Interviewer: The target is an ABM domain-containing protein from Gordonia.

Target sequence: MNENEIVMIATFPNIPEENVAAFTAAVAESLDAVRTEKGNLQYDWFMDDDRSRCVVLERYRDAAAVVEHVGNVAEVLPRLAQLGGGVEIDVLGTLPADLHAALESRVRAIHGLVAGK

Starting binder sequence: EEFRYGNDEAARRIYEKVKELIRIVDIEDFKRAVEELGEELEREYGEDGRFKYSKLDDLYLFKLGDLVFMLLEYDGRARAWVIQDGKLYEIR

Modelled complex:
């Protein structure tokens, strides 16, 4: 992982059965919204077997790519969170201070890069 | 570095209203005013999906086309930012 890269692991911890169809449709909207993000290096959605919990693995070239992503999903992300029991974000890498402040209540943990190949 | 809204009159209006909101000292008054502005803006600019007001917990989001305004209370103070062209600008 490059020093400038940022990984975000977003968790939607509780998708009630009645919300699964709407949640899945919003996932498709999210993928459409990010199609033009050249700095979005990975954007993969994972669900558990009973589709009650979703984890998203996101990798960005740098902090500017994260800012662009936040702008692009500003409409759909609140809906996903409402459908999926909130959203919890873990960050690997470094968020600039102003971006960290703007996302404060959703960021559960940040771990900086200490070594890599 | 400063946000520039050019000749977009709706963006200018929203930017100036957000600047007024973040001067509100009482946080509950701030939150109420943000919600009222969000609803007002949806009535005024929501036609054809041009504007959308959203809320993620305590984070208020105003999306006007490609612009995203973010407003919140942080450490007892009202703060706001705008995202334009992949850049984040704090509104003061």
């Amino acid at each position: 992982m490059n020093e400038n890269e940022i990984v975000m692991i977003a968790t939607f911890p509780n998708i009630p059965e009645e919300n699964v169809a709407a949640f899945t449709a919003a996932v498709a909207e999210s993928l459409d919204a990010v199609r033009t993000e050249k700095g979005n290096l990975q954007y993969d959605w994972f669900m558990d077997d009973d589709r009650s919990r979703c984890v998203v693995l996101e990798r960005y070239r740098d902090a500017a790519a994260v800012v662009e992503h936040v702008g692009n999903v500003a409409e759909v992300l609140p809906r996903l969170a409402q459908l999926g029991g909130g959203v919890e974000i873990d960050v690997l890498g470094t968020l600039p201070a102003d971006l960290h402040a703007a996302l404060e209540s959703r960021v559960r943990a940040i771990h900086g890069l200490v070594a890599g190949k | 570095e400063e946000f520039r809204y050019g000749n977009d009159e709706a963006a200018r209006r929203i930017y100036e209203k957000v600047k007024e909101l973040i001067r509100i000292v009482d946080i509950e008054d701030f939150k109420r005013a943000v919600e009222e502005l969000g609803e007002e803006l949806e009535r005024e600019y929501g036609e054809d999906g041009r504007f959308k007001y959203s809320k993620l917990d305590d984070l208020y989001l105003f999306k006007l086309g490609d612009l995203v305004f973010m407003l919140l209370e942080y450490d007892g103070r009202a703060r706001a930012w705008v995202i334009q062209d992949g850049k984040l600008y704090e509104i003061r």

Designer: All structures and binding effects here are computed, not measured.

Interviewer: The first variant changes the binder with K55→Q, L56→F and K63→A. L56 rests against target L77, P78, V87 and R106, while both lysines only graze the target. Is it a stronger binder?

Designer: No, it is predicted to be far weaker, with no reliable placement on the target. Phenylalanine may be too bulky for the leucine's niche, though either lysine could also matter.

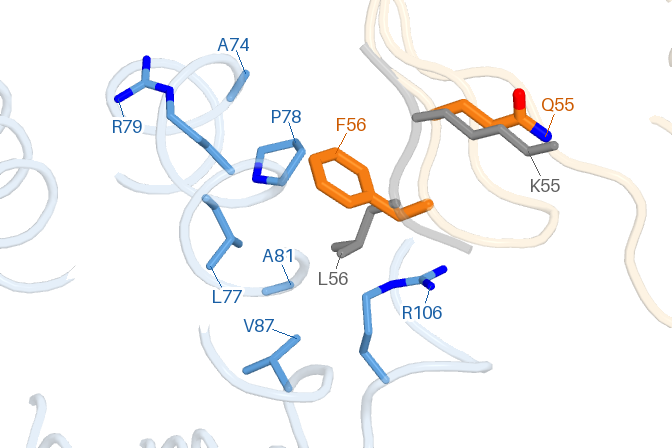
L56→F and K55→Q overlaid on the parent's pose near target L77, P78, V87 and R106, with old side chains gray, new ones orange and target residues blue. Throughout, dashed lines are the polar contacts of just the one model drawn; the description keeps to bonds found in a majority of the models.

Interviewer: Next come L59→Q and G86→A. L59 brushes target A102, and G86, in a loop, skims A64, V67 and E68. What is the expected effect?

Designer: Binding is expected to improve, so this becomes the parent sequence. Q59 hydrogen-bonds to target R106 and the backbone of A102, and A86's methyl group meets E68. These gains apparently outweigh losing L56's contact with target V87 and D57's salt bridge to R106.

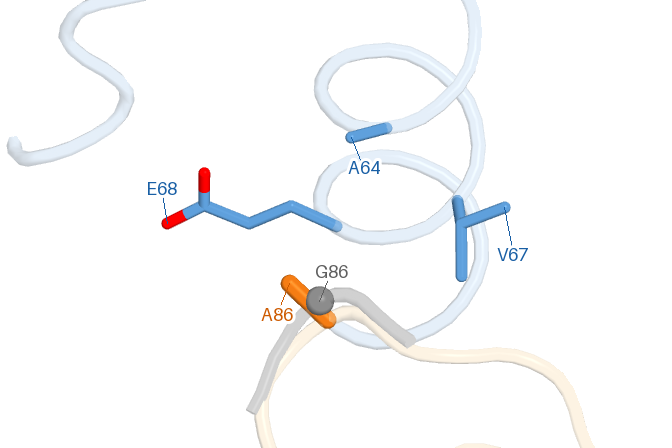
G86→A beside target A64, V67 and E68.

Interviewer: Now K55→L, V68→Y and L88→Q. K55 grazes target P78, V68 lies against G71 and A74, and L88 sits on V67, D98 and L99. Is that bad news?

Designer: Yes, predicted binding falls sharply, and no dependable pose emerges. Tyrosine may crowd the target helix, and glutamine puts a polar group against largely greasy partners.

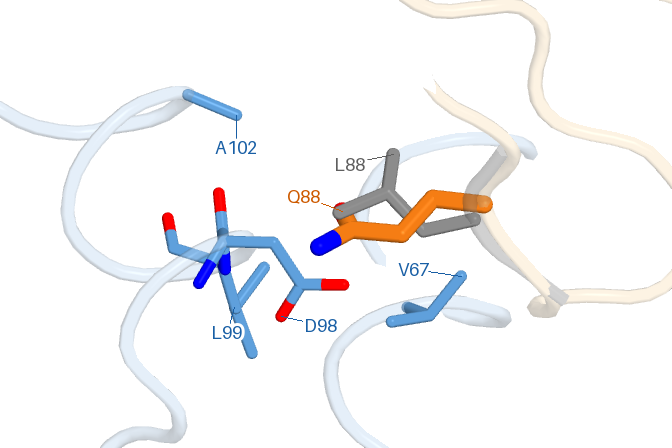
L88→Q overlaid on the parent's pose near target V67, D98 and L99.

Interviewer: Take K55→R, L72→K and A86→G. K55 skims target P78, L72 touches A102, and A86 touches E68. Is this stronger?

Designer: No, it is predicted to be about equivalent, so the parent stays. K72 forms a salt bridge with target E104 and a hydrogen bond to A101's backbone. But G86 only brushes E68, and binder L61 loses its packing on P78, so gains and losses may cancel.

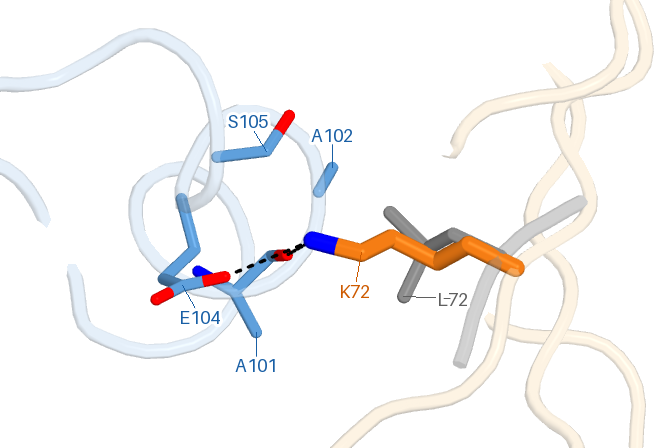
L72→K near target A101, A102 and E104.

Interviewer: What should K55→I with L88→E do? The lysine grazes target P78, and the leucine covers V67, D98 and L99.

Designer: Expect much weaker binding, with no trustworthy pose. Glutamate would bring a negative charge beside acidic target D98 and hydrophobic V67 and L99, a likely mismatch.

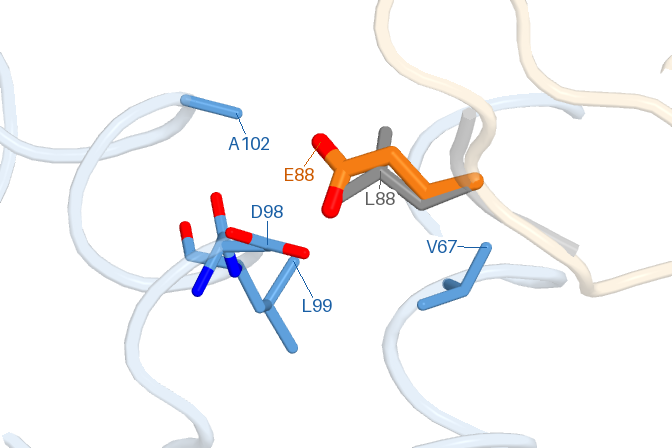
L88→E near target V67, D98 and L99.

Interviewer: Are R79→L and L88→A bad news? Binder R79 just reaches target A101, and L88 has those same partners.

Designer: Yes, the prediction is far worse. The binder adopts a different pose, with L79 against target L92 and A88 against target I9. Alanine may be too small to anchor the original arrangement.

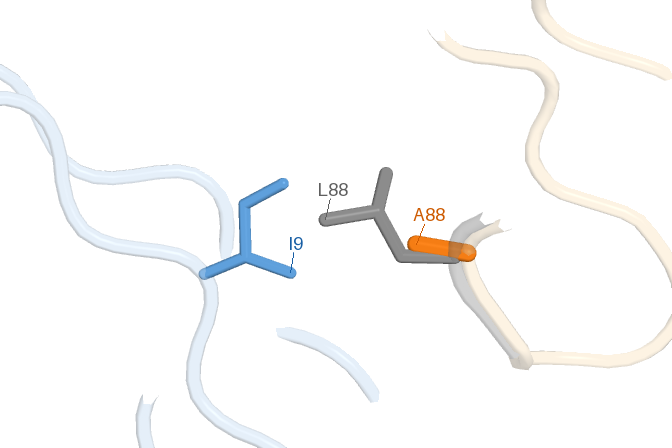
L88→A near target I9, with the old binder overlaid on the new pose.

Interviewer: Consider K31→R, Q59→I and W81→Y. K31 has no lasting target contact, Q59 hydrogen-bonds to target A102 and R106, and W81 rests on A101 and A102. Stronger?

Designer: No, far weaker in the prediction, which finds no convincing pose. Isoleucine cannot make glutamine's side-chain hydrogen bonds, and tyrosine offers less surface than tryptophan. Either could contribute.

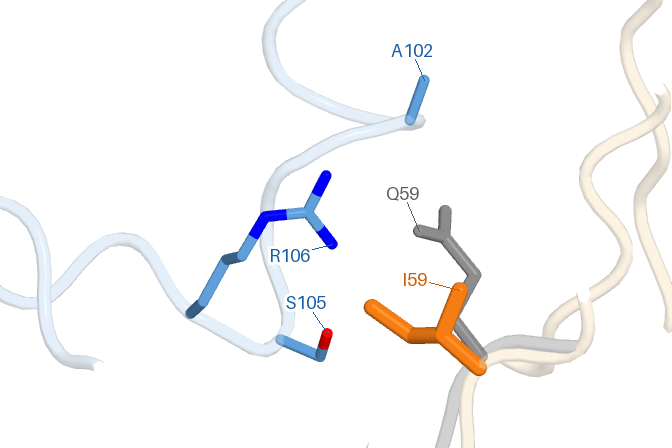
Q59→I overlaid on the parent's pose near target A102 and R106.

Interviewer: How about I22→T, K55→R and R79→M? I22 sits in a binder helix without steady target contact, K55 brushes target P78, and R79 brushes A101.

Designer: They are expected to diminish binding. R55 still skims P78, while T22 and M79 make no lasting contact. The interface explains little here; threonine might unsettle the binder's own helix.

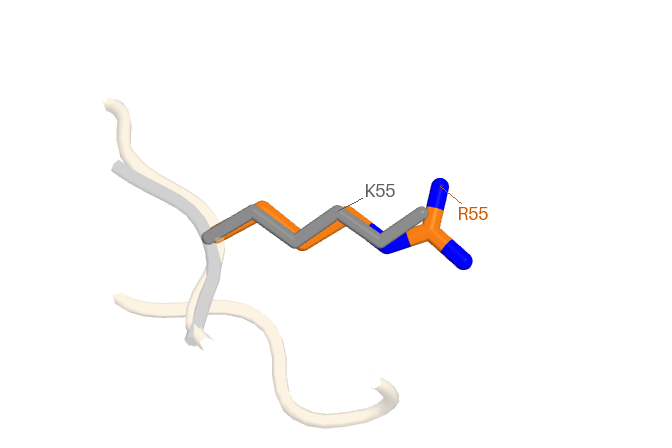
K55→R, with no target residue close enough to be drawn.

Interviewer: Next, L61→I and L88→I. L61 leans on target P78, and L88 on V67, D98 and L99. Bad news?

Designer: Yes, predicted binding drops a long way. I88 keeps the same partners, but I61 only grazes target A74 and P78, and binder Y74 loses its packing on A101. Isoleucine branches closer to the backbone than leucine, so shape may matter as well as greasiness.

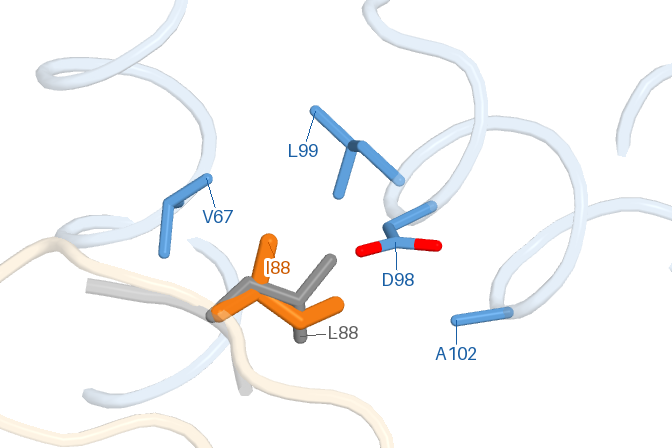
L88→I against target V67, D98 and L99.

Interviewer: Do K87→F and L88→F make a stronger binder? K87 skims target V67, next to L88's patch.

Designer: No, the modelled binding is much weaker, without a credible pose. The rings may be too large here. Every variant so far that replaces L88 fares badly, although each carries another change too.

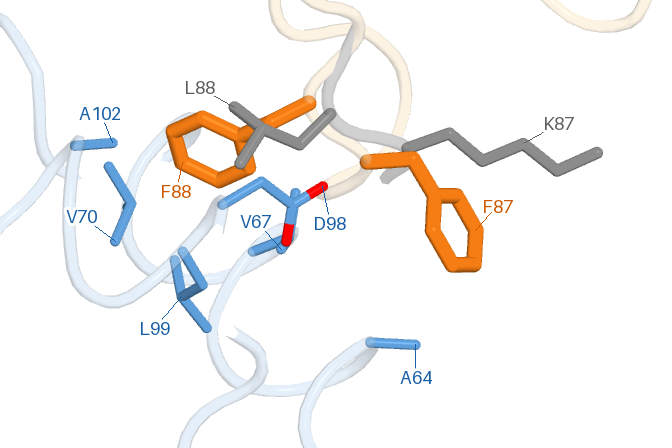
L88→F and K87→F overlaid on the parent's pose near target V67, D98 and L99.

Interviewer: What is expected from K55→I, Y74→V and I83→N? K55 grazes target P78, Y74 lies on A101 and E104, and I83 on V67 and V70.

Designer: Weaker predicted binding. N83 hydrogen-bonds to the backbone of target V67 but gives up isoleucine's packing, and V74 hardly reaches its partners. The new bond probably cannot repay that lost surface. I55 still skims P78, so isoleucine there does not necessarily abolish the pose.

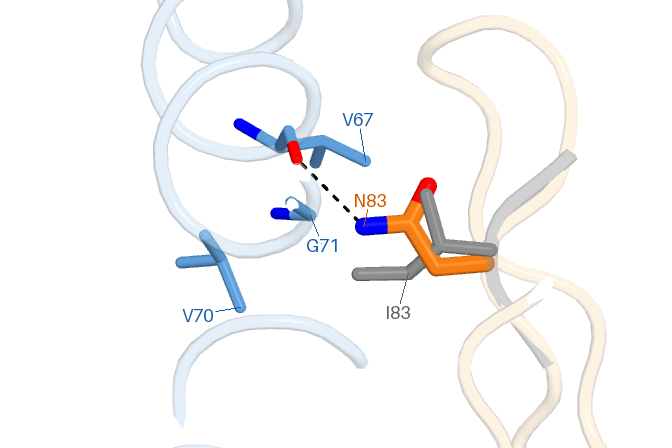
I83→N beside target V67, V70 and G71.

Interviewer: Then S54→F and R79→A. S54 touches target P78, and R79 brushes A101. Is this bad news?

Designer: No, the prediction is good news, and this becomes the parent sequence. F54 spreads across target E75 and P78, while A79 makes no steady contact. Binder K52 trades packing for a salt bridge with E75, and L61 shifts from target P78 to A74. The ring's broader coverage is a plausible reason, though the changes are not separated.

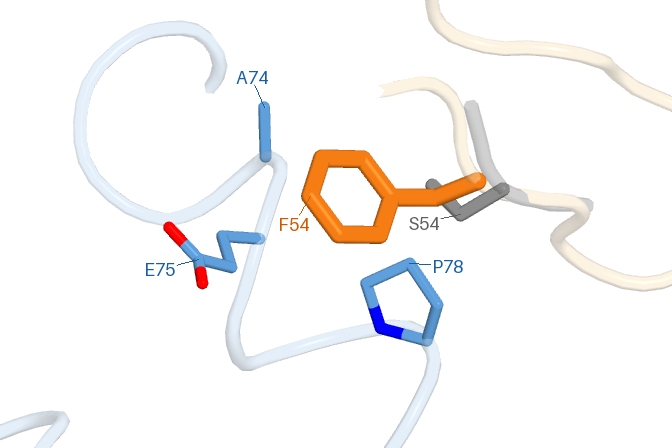
S54→F near target A74, E75 and P78.

Interviewer: Now K55→R, L72→F and W81→M. In this parent, K55 skims target P78, L72 only brushes A101, and W81 rests on A101. Stronger?

Designer: Yes, it is predicted to be stronger, and all three changes carry forward. F72 covers target A101 and A102, M81 reaches D98, and R55 still only grazes P78. Small alanines leave room for a flat ring, and flexible methionine may accommodate it better than tryptophan would.

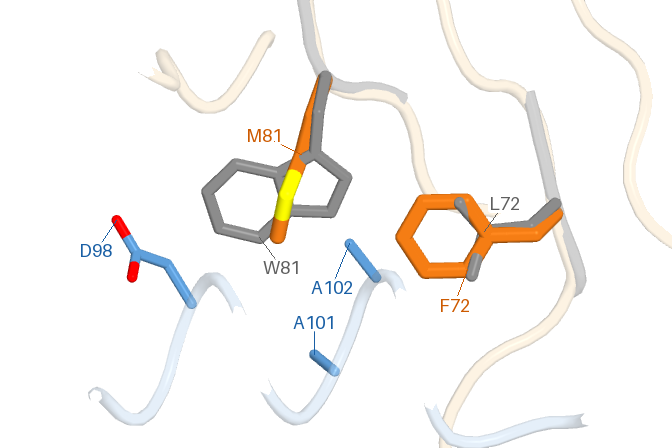
W81→M and L72→F near target D98, A101 and A102.

Interviewer: What about Y5→P, G65→D and E90→V? None of the old residues keeps steady contact with the target.

Designer: They are expected to enhance binding, giving a new parent sequence. V90 settles against target D98, and binder M81 now also touches A102. Removing a negative charge near D98 may ease repulsion. P5 and D65 sit in loops without lasting target contact, so any contribution from them is probably indirect.

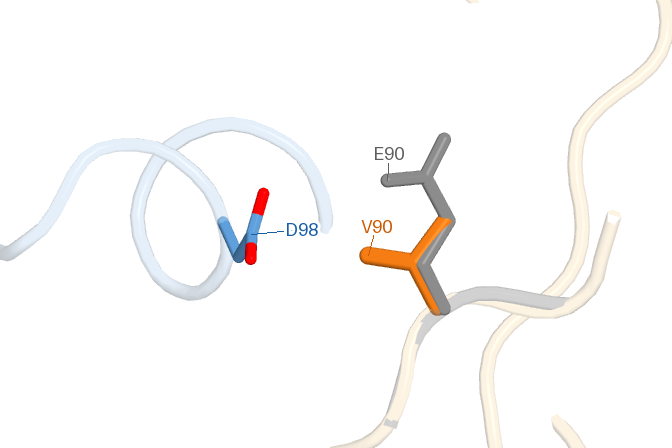
E90→V beside target D98.

Interviewer: Are L61→Y and V90→D bad news? L61 rests on target A74, and V90 on D98.

Designer: Yes, binding is predicted to weaken. Y61 keeps target A74 and adds a hydrogen bond to R106, but D90 loses hold of D98. Binder K52 also loses packing on E75, and M81 on A102. An acid at position 90 again looks unhelpful, though tyrosine may share responsibility.

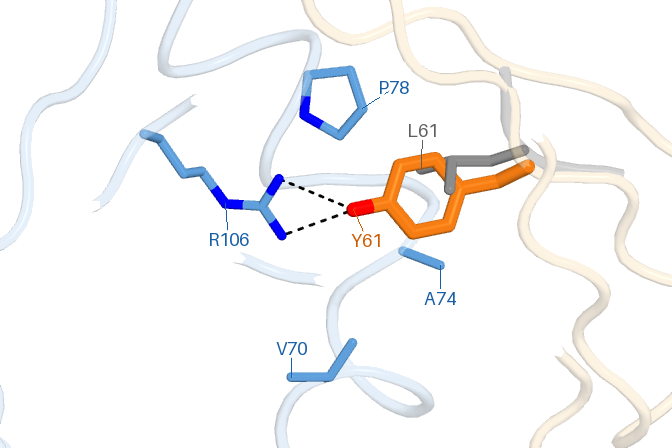
L61→Y near target A74, P78 and R106.

Interviewer: Take K52→P, F54→L and L88→K. K52 touches and forms a salt bridge with target E75, F54 covers E75 and P78, and L88 sits on V67, D98 and L99. Stronger?

Designer: No, it is predicted to be far weaker, with no reliable placement. Proline removes the charge pairing and can disrupt a strand, leucine shrinks the ring's footprint, and lysine brings charge to a mostly hydrophobic patch.

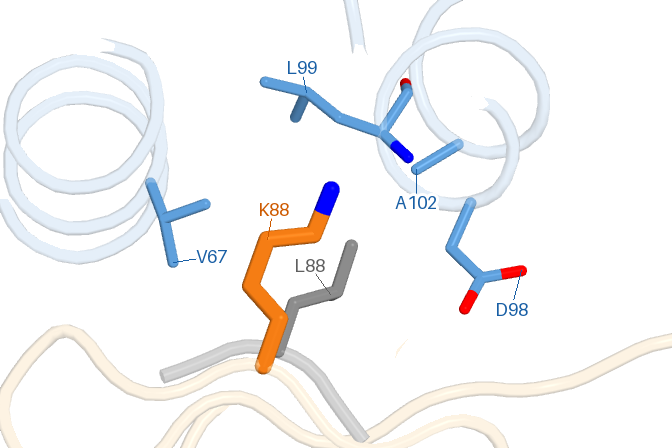
L88→K overlaid on the parent's pose near target V67, D98 and L99.

Interviewer: What is the expected effect of L61→I with A78→P? L61 touches target A74, and binder A78 has no lasting contact.

Designer: Essentially none, so the parent stays. I61 only skims target A74 and P78, and the new proline makes no steady contact. This suggests that L88→I drove the earlier loss when paired with L61→I, although the parent has changed since.

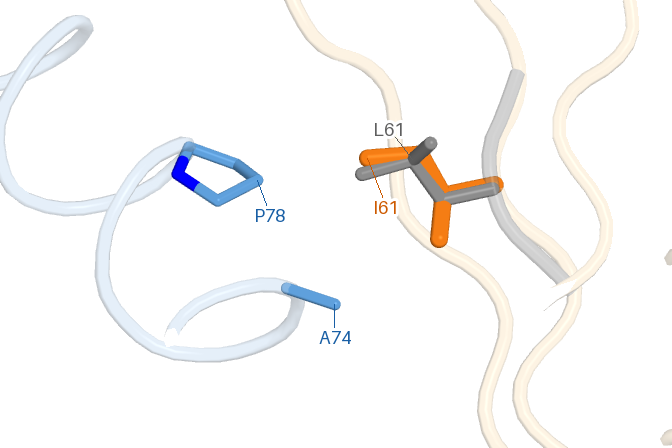
L61→I near target A74 and P78.

Interviewer: Are V34→A, Y60→F and L61→I bad news? Of the old residues, only L61 steadily touches the target, at A74.

Designer: No, neither good nor bad in the prediction, and the parent stays. A34 and F60 make no lasting contact, I61 again touches lightly, and binder M70 and M81 lose their packing on target A102. Those contacts seem to have some slack.

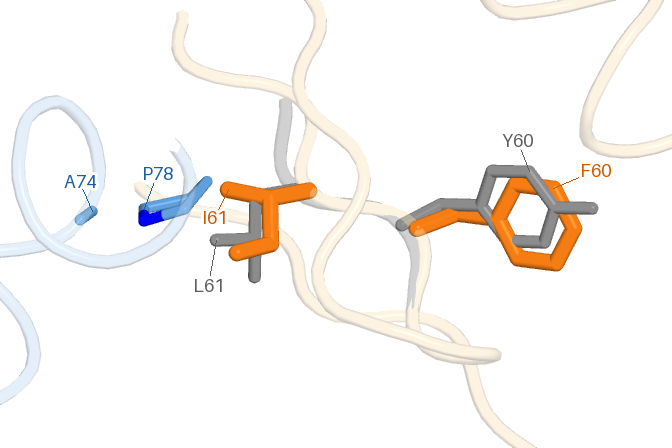
L61→I and Y60→F near target A74 and P78.

Interviewer: Which design is best overall?

Designer: The one carrying Y5→P, S54→F, K55→R, L59→Q, G65→D, L72→F, R79→A, W81→M, G86→A and E90→V. It is predicted to bind far better than the start, with a confidently modelled interface.

Final binder sequence: EEFRPGNDEAARRIYEKVKELIRIVDIEDFKRAVEELGEELEREYGEDGRFKYFRLDDQYLFKLDDLVFMLFEYDGRAAAMVIQDAKLYVIR

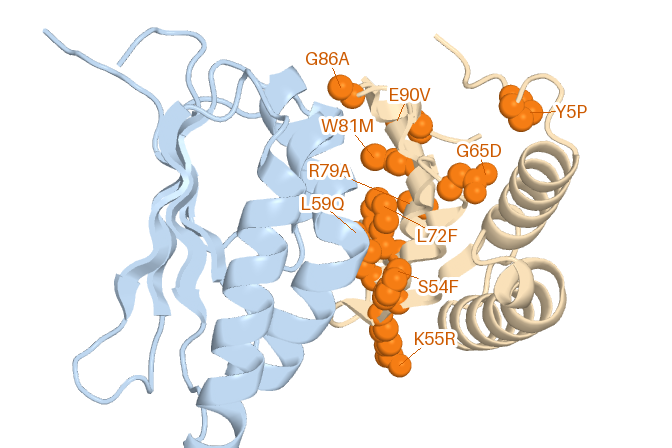
The whole final complex, with the target pale blue, the binder pale orange and side chains that differ from the start as orange spheres.

Interviewer: What does this target want from a binder?

Designer: The predictions favor strands that lay well-fitted hydrophobic side chains across its helices. The clearest preference is leucine at binder position 88, against target V67, D98 and L99. Smaller, larger, differently branched, polar and charged replacements all fare badly, though never in isolation.

Around it, they favor keeping I83 on target V67, V70 and G71, L56 on L77 and P78, and compact V68 on A74. Rings suit position 54 over target E75 and P78, position 72 over A101 and A102, and position 74 by A101 and E104. Binder M81 and V90 cover target D98, A86 meets E68, and position 61 tolerates leucine or isoleucine.

Polar groups are favored where they have partners: binder K52 with target E75, and Q59 with R106 and the A102 backbone. The predictions argue against acids near target D98, extra bulk at binder positions 56 and 68, and giving up hydrophobic packing just to gain a hydrogen bond.